Side-chain swaps in a minibinder against a Sarcocystidae CHCH domain-containing protein

The binder covered a largely helical surface of a CHCH domain-containing protein from Sarcocystidae, where nonpolar side chains lay among charged and polar ones. The starting design had 64 residues, forming two helices joined by a loop. All structures and binding outcomes here were computed, and none was measured.

Target sequence: MASVFEARSSFHDLEQCARVAGPQRWEADCHSARQRALQAAADVMTRECGAYGDAFFQCYRHGFRLEGCQGEKSTMQLLRCQQKVSDRVVSL

Starting binder sequence: NKEIKELEEKVKKLEKELKEHVEYMMKGPITDEEMMINIRLILEIGLYKKLIKILKKLEAEAKQ

The predicted pose of the binder on its target:
């Protein structure tokens, strides 16, 4: 399955729905399209970025040294990865 | 115009929530739940920013 392709396509469908519905109606009229787009993009982020959460856990299990495995670094890597996926899928 | 301002305020609220959630995540292990919250916030911010851009373009075209 082309998950990145599916996510981009779902976001395009949502955009088209929002253009038709307008600002007053889009949240009500495009709910299903929004949920599909968010889920598809979330699947991509989980697959591509999930390892950054696991990296902290794996580091601590093997080293027992918190200073080398601080959550701040893992969190920033995760955030950067998620932002890159969002940029590819949502396209600002 | 009023609807665009409402969307801009929603983006500001979501950006604040994302900052707070990232700060929360820095203090402990990153679980599946925290990852999903982060994912939803980032995607919603991106979506609303794109909608704002689209609606401003449509408004400008309607003035001709």
């Amino acid at each position: 399955m082309a998950s990145v392709f599916e996510a981009r396509s779902s976001f395009h469908d949502l955009e088209q729905c929002a253009r038709v519905a307008g600002p007053q109606r889009w949240e009500a009229d495009c709910h299903s399209a929004r949920q599909r787009a968010l889920q598809a993009a979330a699947d991509v982020m989980t697959r591509e970025c999930g390892a950054y959460g696991d990296a902290f856990f794996q580091c601590y299990r093997h080293g027992f040294r918190l200073e080398g495995c601080q959550g701040e670094k893992s969190t920033m890597q995760l955030l950067r990865c998620q932002q890159k996926v969002s940029d590819r899928v949502v396209s600002l | 115009n009023k609807e665009i301002k409402e969307l801009e305020e929603k983006v500001k609220k979501l950006e604040k929530e994302l900052k707070e959630h990232v700060e929360y995540m820095m203090k402990g292990p990153i679980t599946d739940e925290e990852m999903m919250i982060n994912i939803r916030l980032i995607l919603e911010i991106g979506l609303y920013k794109k909608l704002i851009k689209i609606l401003k373009k449509l408004e400008a075209e309607a003035k001709q």

Each variant was built from the incumbent, the best design up to that point, and compared with it. Swaps always refer to the binder, and target residues are identified as such.

1. The variant with E3->V, E44->A, Y48->F and K49->R ranked lower and could not be placed reliably on the target. In the incumbent, E3 hydrogen-bonded to target Q24, E44 formed a salt bridge with target R34, Y48 rested against target W26, and K49 had no stable partner. Valine and alanine cannot make those polar bonds, a plausible but unisolated cause.

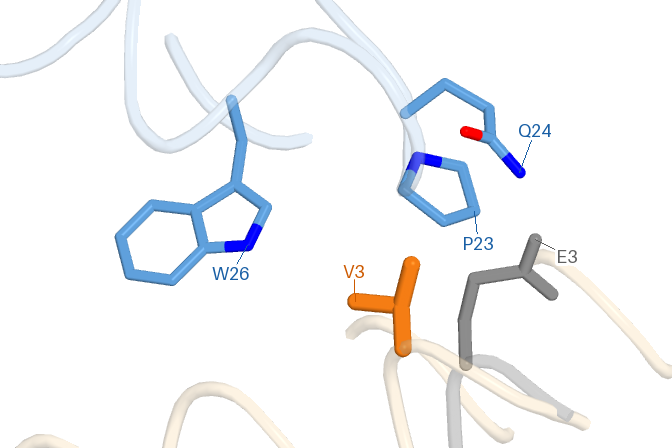
E3->V near target P23, Q24 and W26, with the old side chain gray, the new one orange and target residues blue. Dashes in these pictures mark polar contacts in a single prediction; the text goes by what most predictions agree on, which may be fewer bonds.

2. L7->A with K53->G left computed binding about level. L7, in the first helix, had only grazed target W26, and K53, in the second, made no lasting contact. Neither replacement engaged the target, so trimming them apparently removed little.

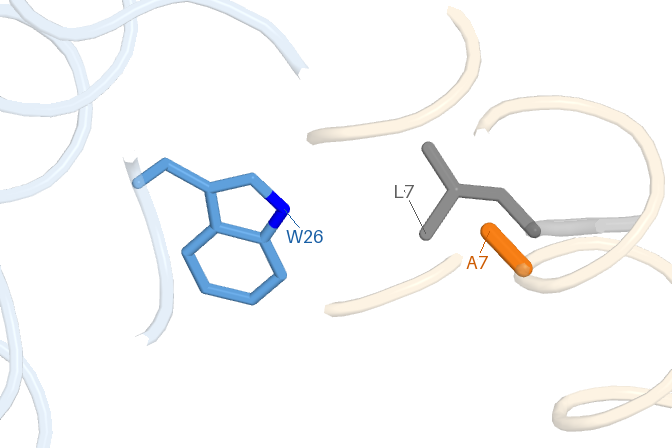
L7->A beside target W26.

3. Combining V22->L, M26->Q, I39->F and R40->H gave a predicted loss, with no dependable binding geometry. V22 had touched target L79, M26 target E72, T75 and M76, and I39 target A42, M45 and Q82, while R40 was unengaged. Phenylalanine may have crowded position 39, although any of the swaps could have contributed.

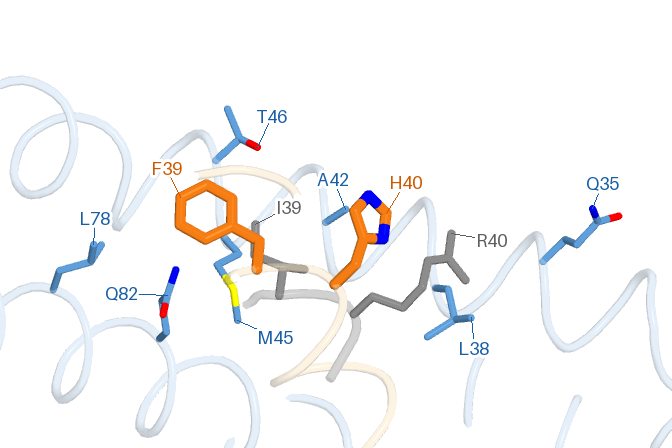
I39->F and R40->H near target L38, A42, M45 and Q82.

4. M25->N with K50->H was disfavored by the calculation, and its placement was uncertain. M25 had lain against target T75 and bonded to it through the backbone. K50 had paired with target E15 and hydrogen-bonded to the backbone of target V90 and S91. Shorter side chains may have fallen short at either site.

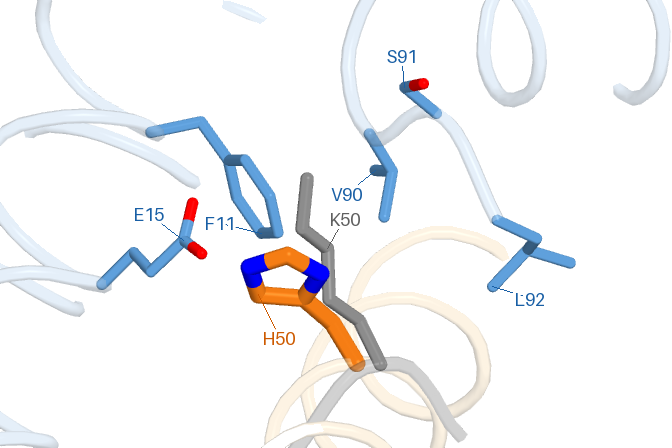
K50->H, overlaid on the incumbent's pose, with target E15, V90, S91 and L92.

5. Computed binding went down with E3->Q and K49->I, and no trustworthy complex emerged. Glutamine could in principle have kept the hydrogen bond from E3 to target Q24, and K49 had no regular partner to lose. The old contacts did not explain this result.

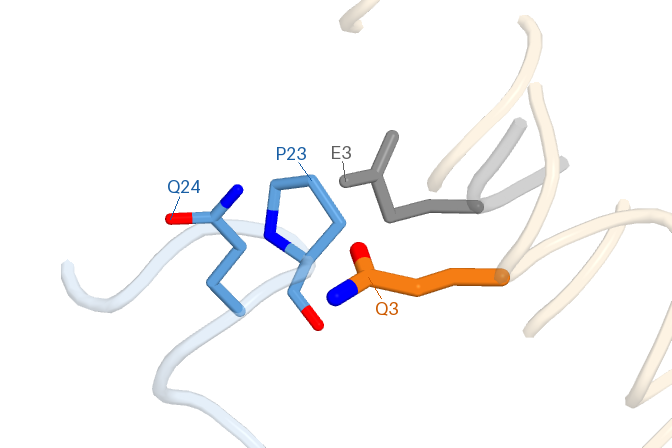
E3->Q beside target P23 and Q24.

6. E3->L with K50->E scored below the incumbent, without a well-defined position on the target. Leucine could not hydrogen-bond to target Q24. Glutamate reversed the charge facing target E15, possibly turning attraction into repulsion.

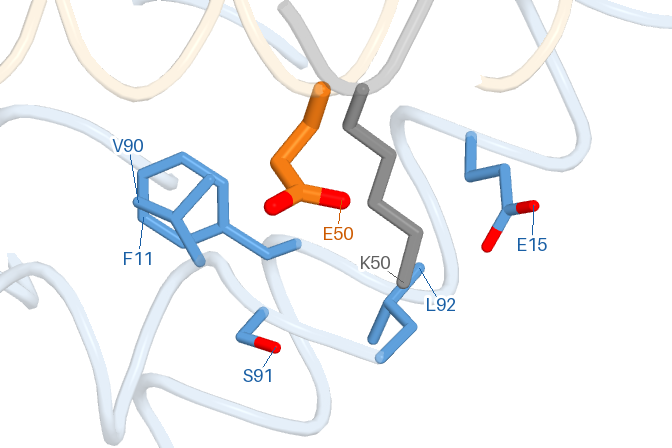
K50->E near target E15, V90, S91 and L92.

7. A predicted loss followed E3->S, I30->L, E44->Q and I54->R, and the binding mode was unresolved. Loop residue I30 had nestled against target G53, S74, T75 and L78, and I54 against target E15 and R19. Arginine risked repelling target R19, while position 44 lost its charge for target R34 and position 3 lost reach. These effects could not be separated.

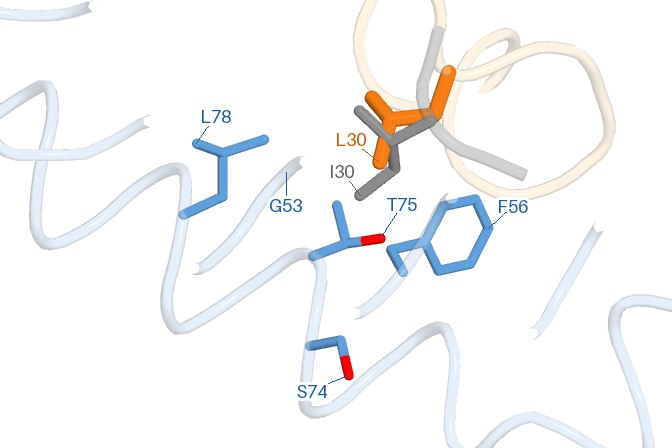
I30->L among target G53, F56, S74, T75 and L78.

8. P29->Q, in the loop, made no appreciable difference to the ranking. Proline had leaned on target F56, whereas glutamine merely brushed target Y60. The proline contact therefore seemed dispensable.

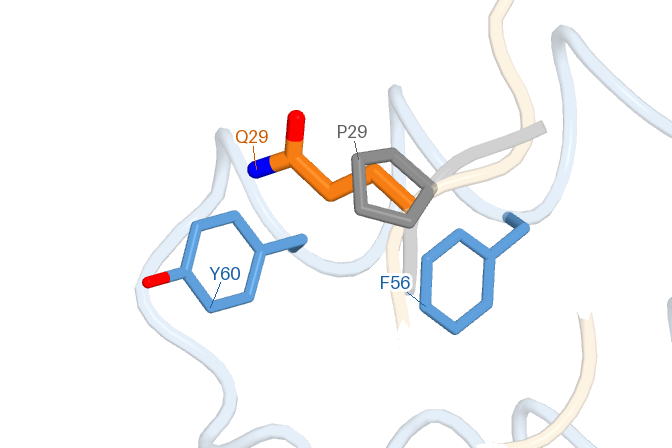
P29->Q near target F56 and Y60.

9. L55->F produced a large predicted gain and became the incumbent. Leucine, late in the second helix, had reached only target P23, but phenylalanine also met target A18, G22 and W26. The broad ring probably covered nonpolar surface that leucine had left open, as the small alanine and glycine allow a close approach. Contacts from M35 to target G50 and from L47 to target R34 lapsed without cancelling the benefit.

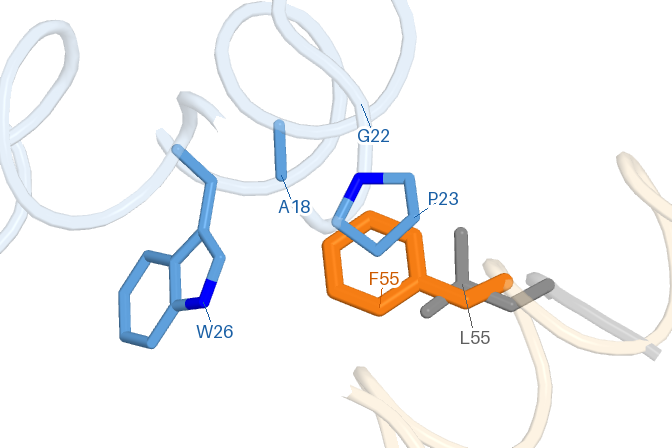
L55->F with target A18, G22, P23 and W26.

10. With N38->S, computed binding was essentially unchanged, and the swap was not kept. Serine preserved the hydrogen bond that asparagine had made to target Q82, suggesting that either small polar residue could serve.

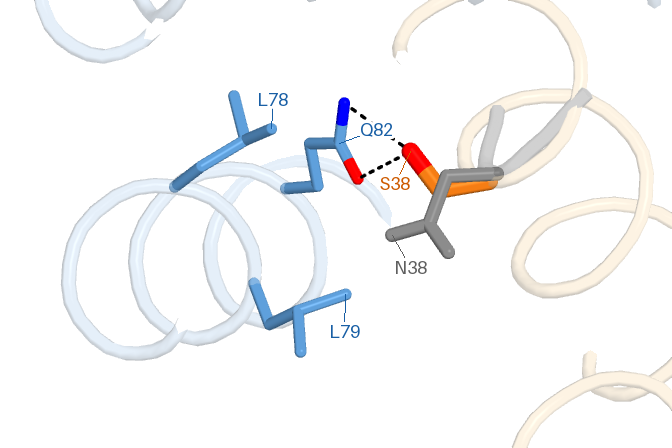
N38->S near target L78, L79 and Q82.

11. M25->I, P29->I, K50->N and I54->Q together ranked lower. I25 still touched target T75 but lacked the backbone hydrogen bond. N50 only skimmed target E15 and V90, giving up lysine's salt bridge and its hold on target S91 and L92. New contacts from I29 to target L66, and hydrogen bonds from Q54 to target E15 and R19, apparently did not compensate.

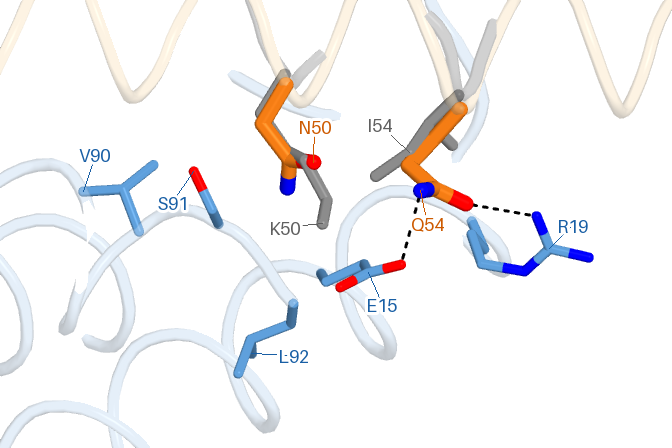
K50->N and I54->Q near target E15, R19, V90, S91 and L92.

12. Computed binding fell sharply with L51->K alone. Lysine lay against target W26 as leucine had, but brought a charge into a nonpolar patch, where shedding water would probably be costly. Nearby, L47 lost contact with target F11, and Y48 lost a hydrogen bond to target R34.

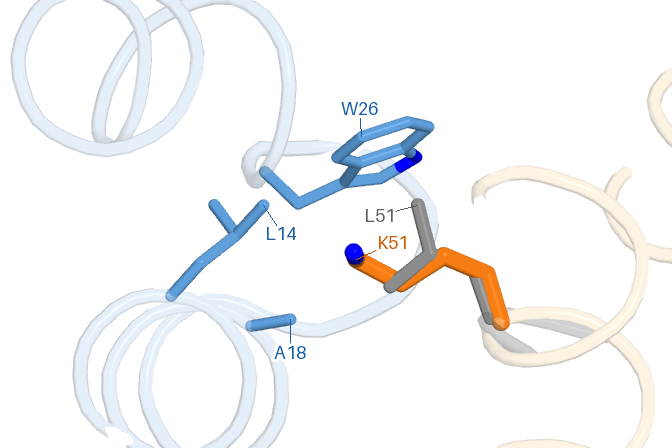
L51->K with target L14, A18 and W26.

13. The calculation favored I39->G with R40->Y, and both were carried forward. Glycine gave up isoleucine's contacts with target A42 and M45 but made a backbone hydrogen bond to target Q82, as M35 now also did. Tyrosine settled against target L38, where arginine had found no steady partner. Removing bulk may have let the helix sit closer while the ring added nonpolar contact, but neither swap was tested alone.

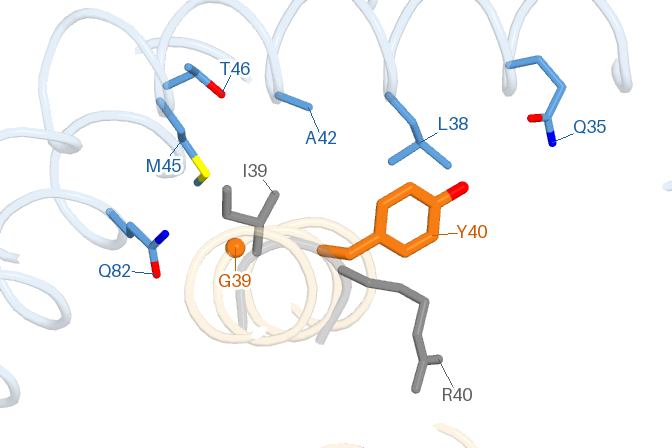
I39->G and R40->Y near target L38, A42, M45 and Q82.

14. E3->K, V22->T, K50->P and L51->W scored far below the incumbent and yielded no reliable complex. Proline removed the lysine bonded to target E15, V90 and S91, and could have distorted the second helix. Tryptophan may have been too bulky beside target W26. The swaps facing target Q24 and L79 could also have contributed.

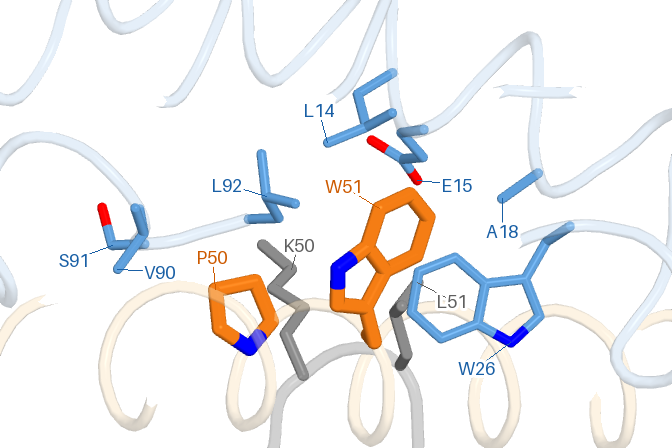
K50->P and L51->W near target L14, E15, W26 and V90.

15. Computed binding went up with M26->K, P29->G, Y48->H and L58->Q, and this variant became the incumbent. K26 lost methionine's contact with target M76 but added a salt bridge to target E72. Q58 replaced a nonpolar contact with target R19 by a hydrogen bond to its backbone. G29 retained only a faint touch on target F56, as did H48 on target W26 and R34. The new polar bonds were plausible contributors, though the gain belonged to the set.

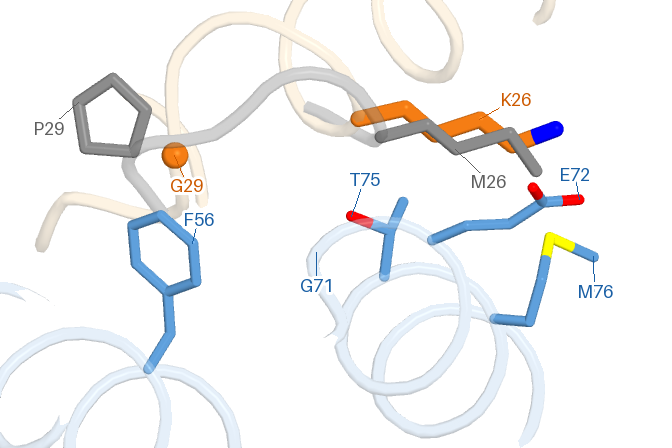
M26->K and P29->G near target F56, E72, T75 and M76.

16. K50->Q ranked about level with the incumbent and was not adopted. Glutamine stayed against target E15 and S91 without lysine's salt bridge or backbone hydrogen bond. The positive charge thus appeared unnecessary in this background, so its removal was a doubtful explanation for earlier losses.

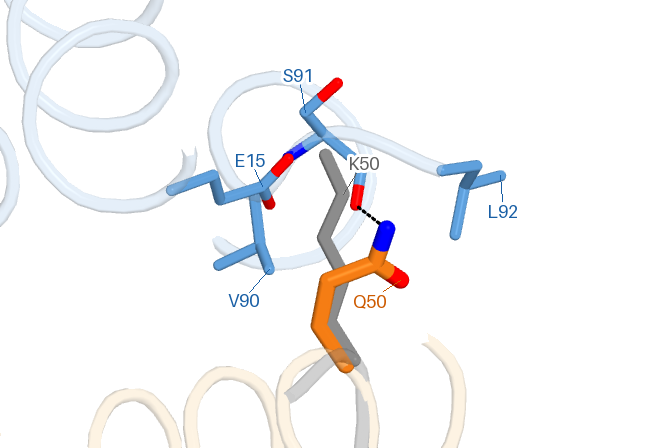
K50->Q with target E15, V90, S91 and L92.

17. L51->M brought neither a predicted gain nor a loss, and leucine stayed. Methionine kept the contact with target W26 and extended to target L14 and A18. Set beside the lysine result, this suggested that nonpolar character mattered more here than extra reach.

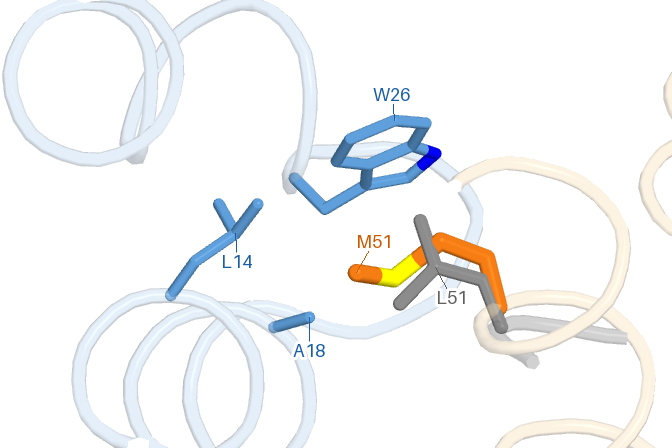
L51->M among target L14, A18 and W26.

18. N38->L, G39->Y, K50->N and I54->Y caused a large predicted loss. L38 and Y39 both touched target Q82, but the hydrogen bonds from those positions disappeared. N50 bonded to the backbone of target V90 and Y54 to target R19, yet both lost target E15. The bridge from K26 to target E72 also broke. Bulk at position 39 may have shifted the binder, though this was not isolated.

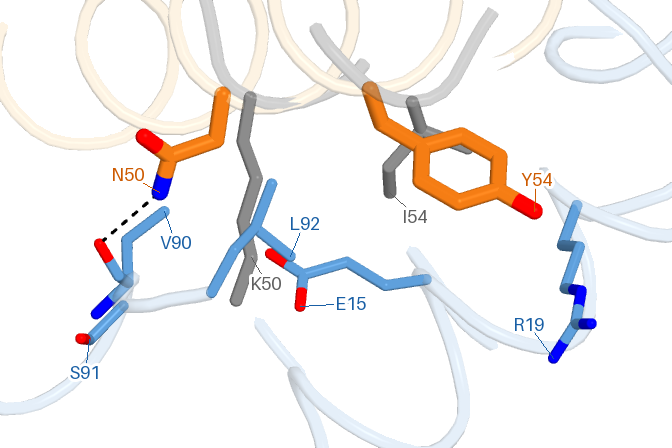
K50->N and I54->Y near target E15, R19, V90, S91 and L92.

The best design was variant 15, which carried M26->K, P29->G, I39->G, R40->Y, Y48->H, L55->F and L58->Q. It ranked far above the starting design, and its predicted interface was confident.

Final binder sequence: NKEIKELEEKVKKLEKELKEHVEYMKKGGITDEEMMINGYLILEIGLHKKLIKIFKKQEAEAKQ

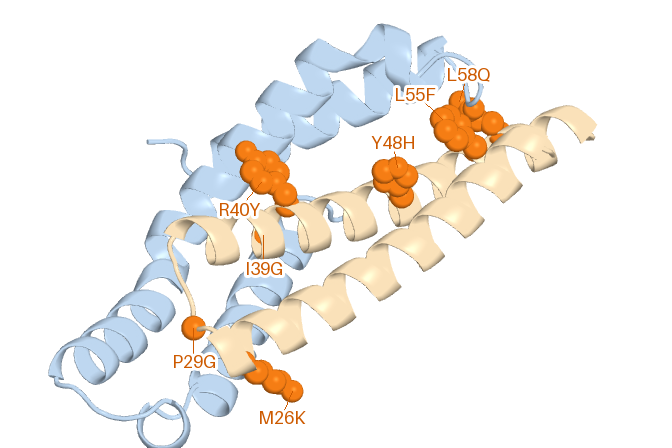
The final complex, with the target pale blue, the binder pale orange and side chains differing from the start as orange spheres.

The predictions favored nonpolar coverage of the patch around target W26. The clearest evidence supported an aromatic ring at binder position 55, against target A18, G22 and P23, and leucine or methionine at 51. Binder L47 extended this coverage to target F11 and L14, while I30, M35, I42 and L43 covered the surface around target G53, M45, L78 and L79.

Around target Q82, the calculation favored a small hydrogen-bonding residue at binder position 38, and glycine at 39 together with tyrosine at 40. Lysine at 26, facing target E72, and glutamine at 58, facing target R19, were favored as part of a group. Position 50 accepted lysine or glutamine, both long and polar, while position 29 tolerated change.

The choice most clearly disfavored was lysine at binder position 51. Aromatic bulk at 39, histidine, glutamate, asparagine or proline at 50, and replacements of E3, M25, E44 or I54 appeared only in lower-ranking combinations, so the predictions argued against them more tentatively.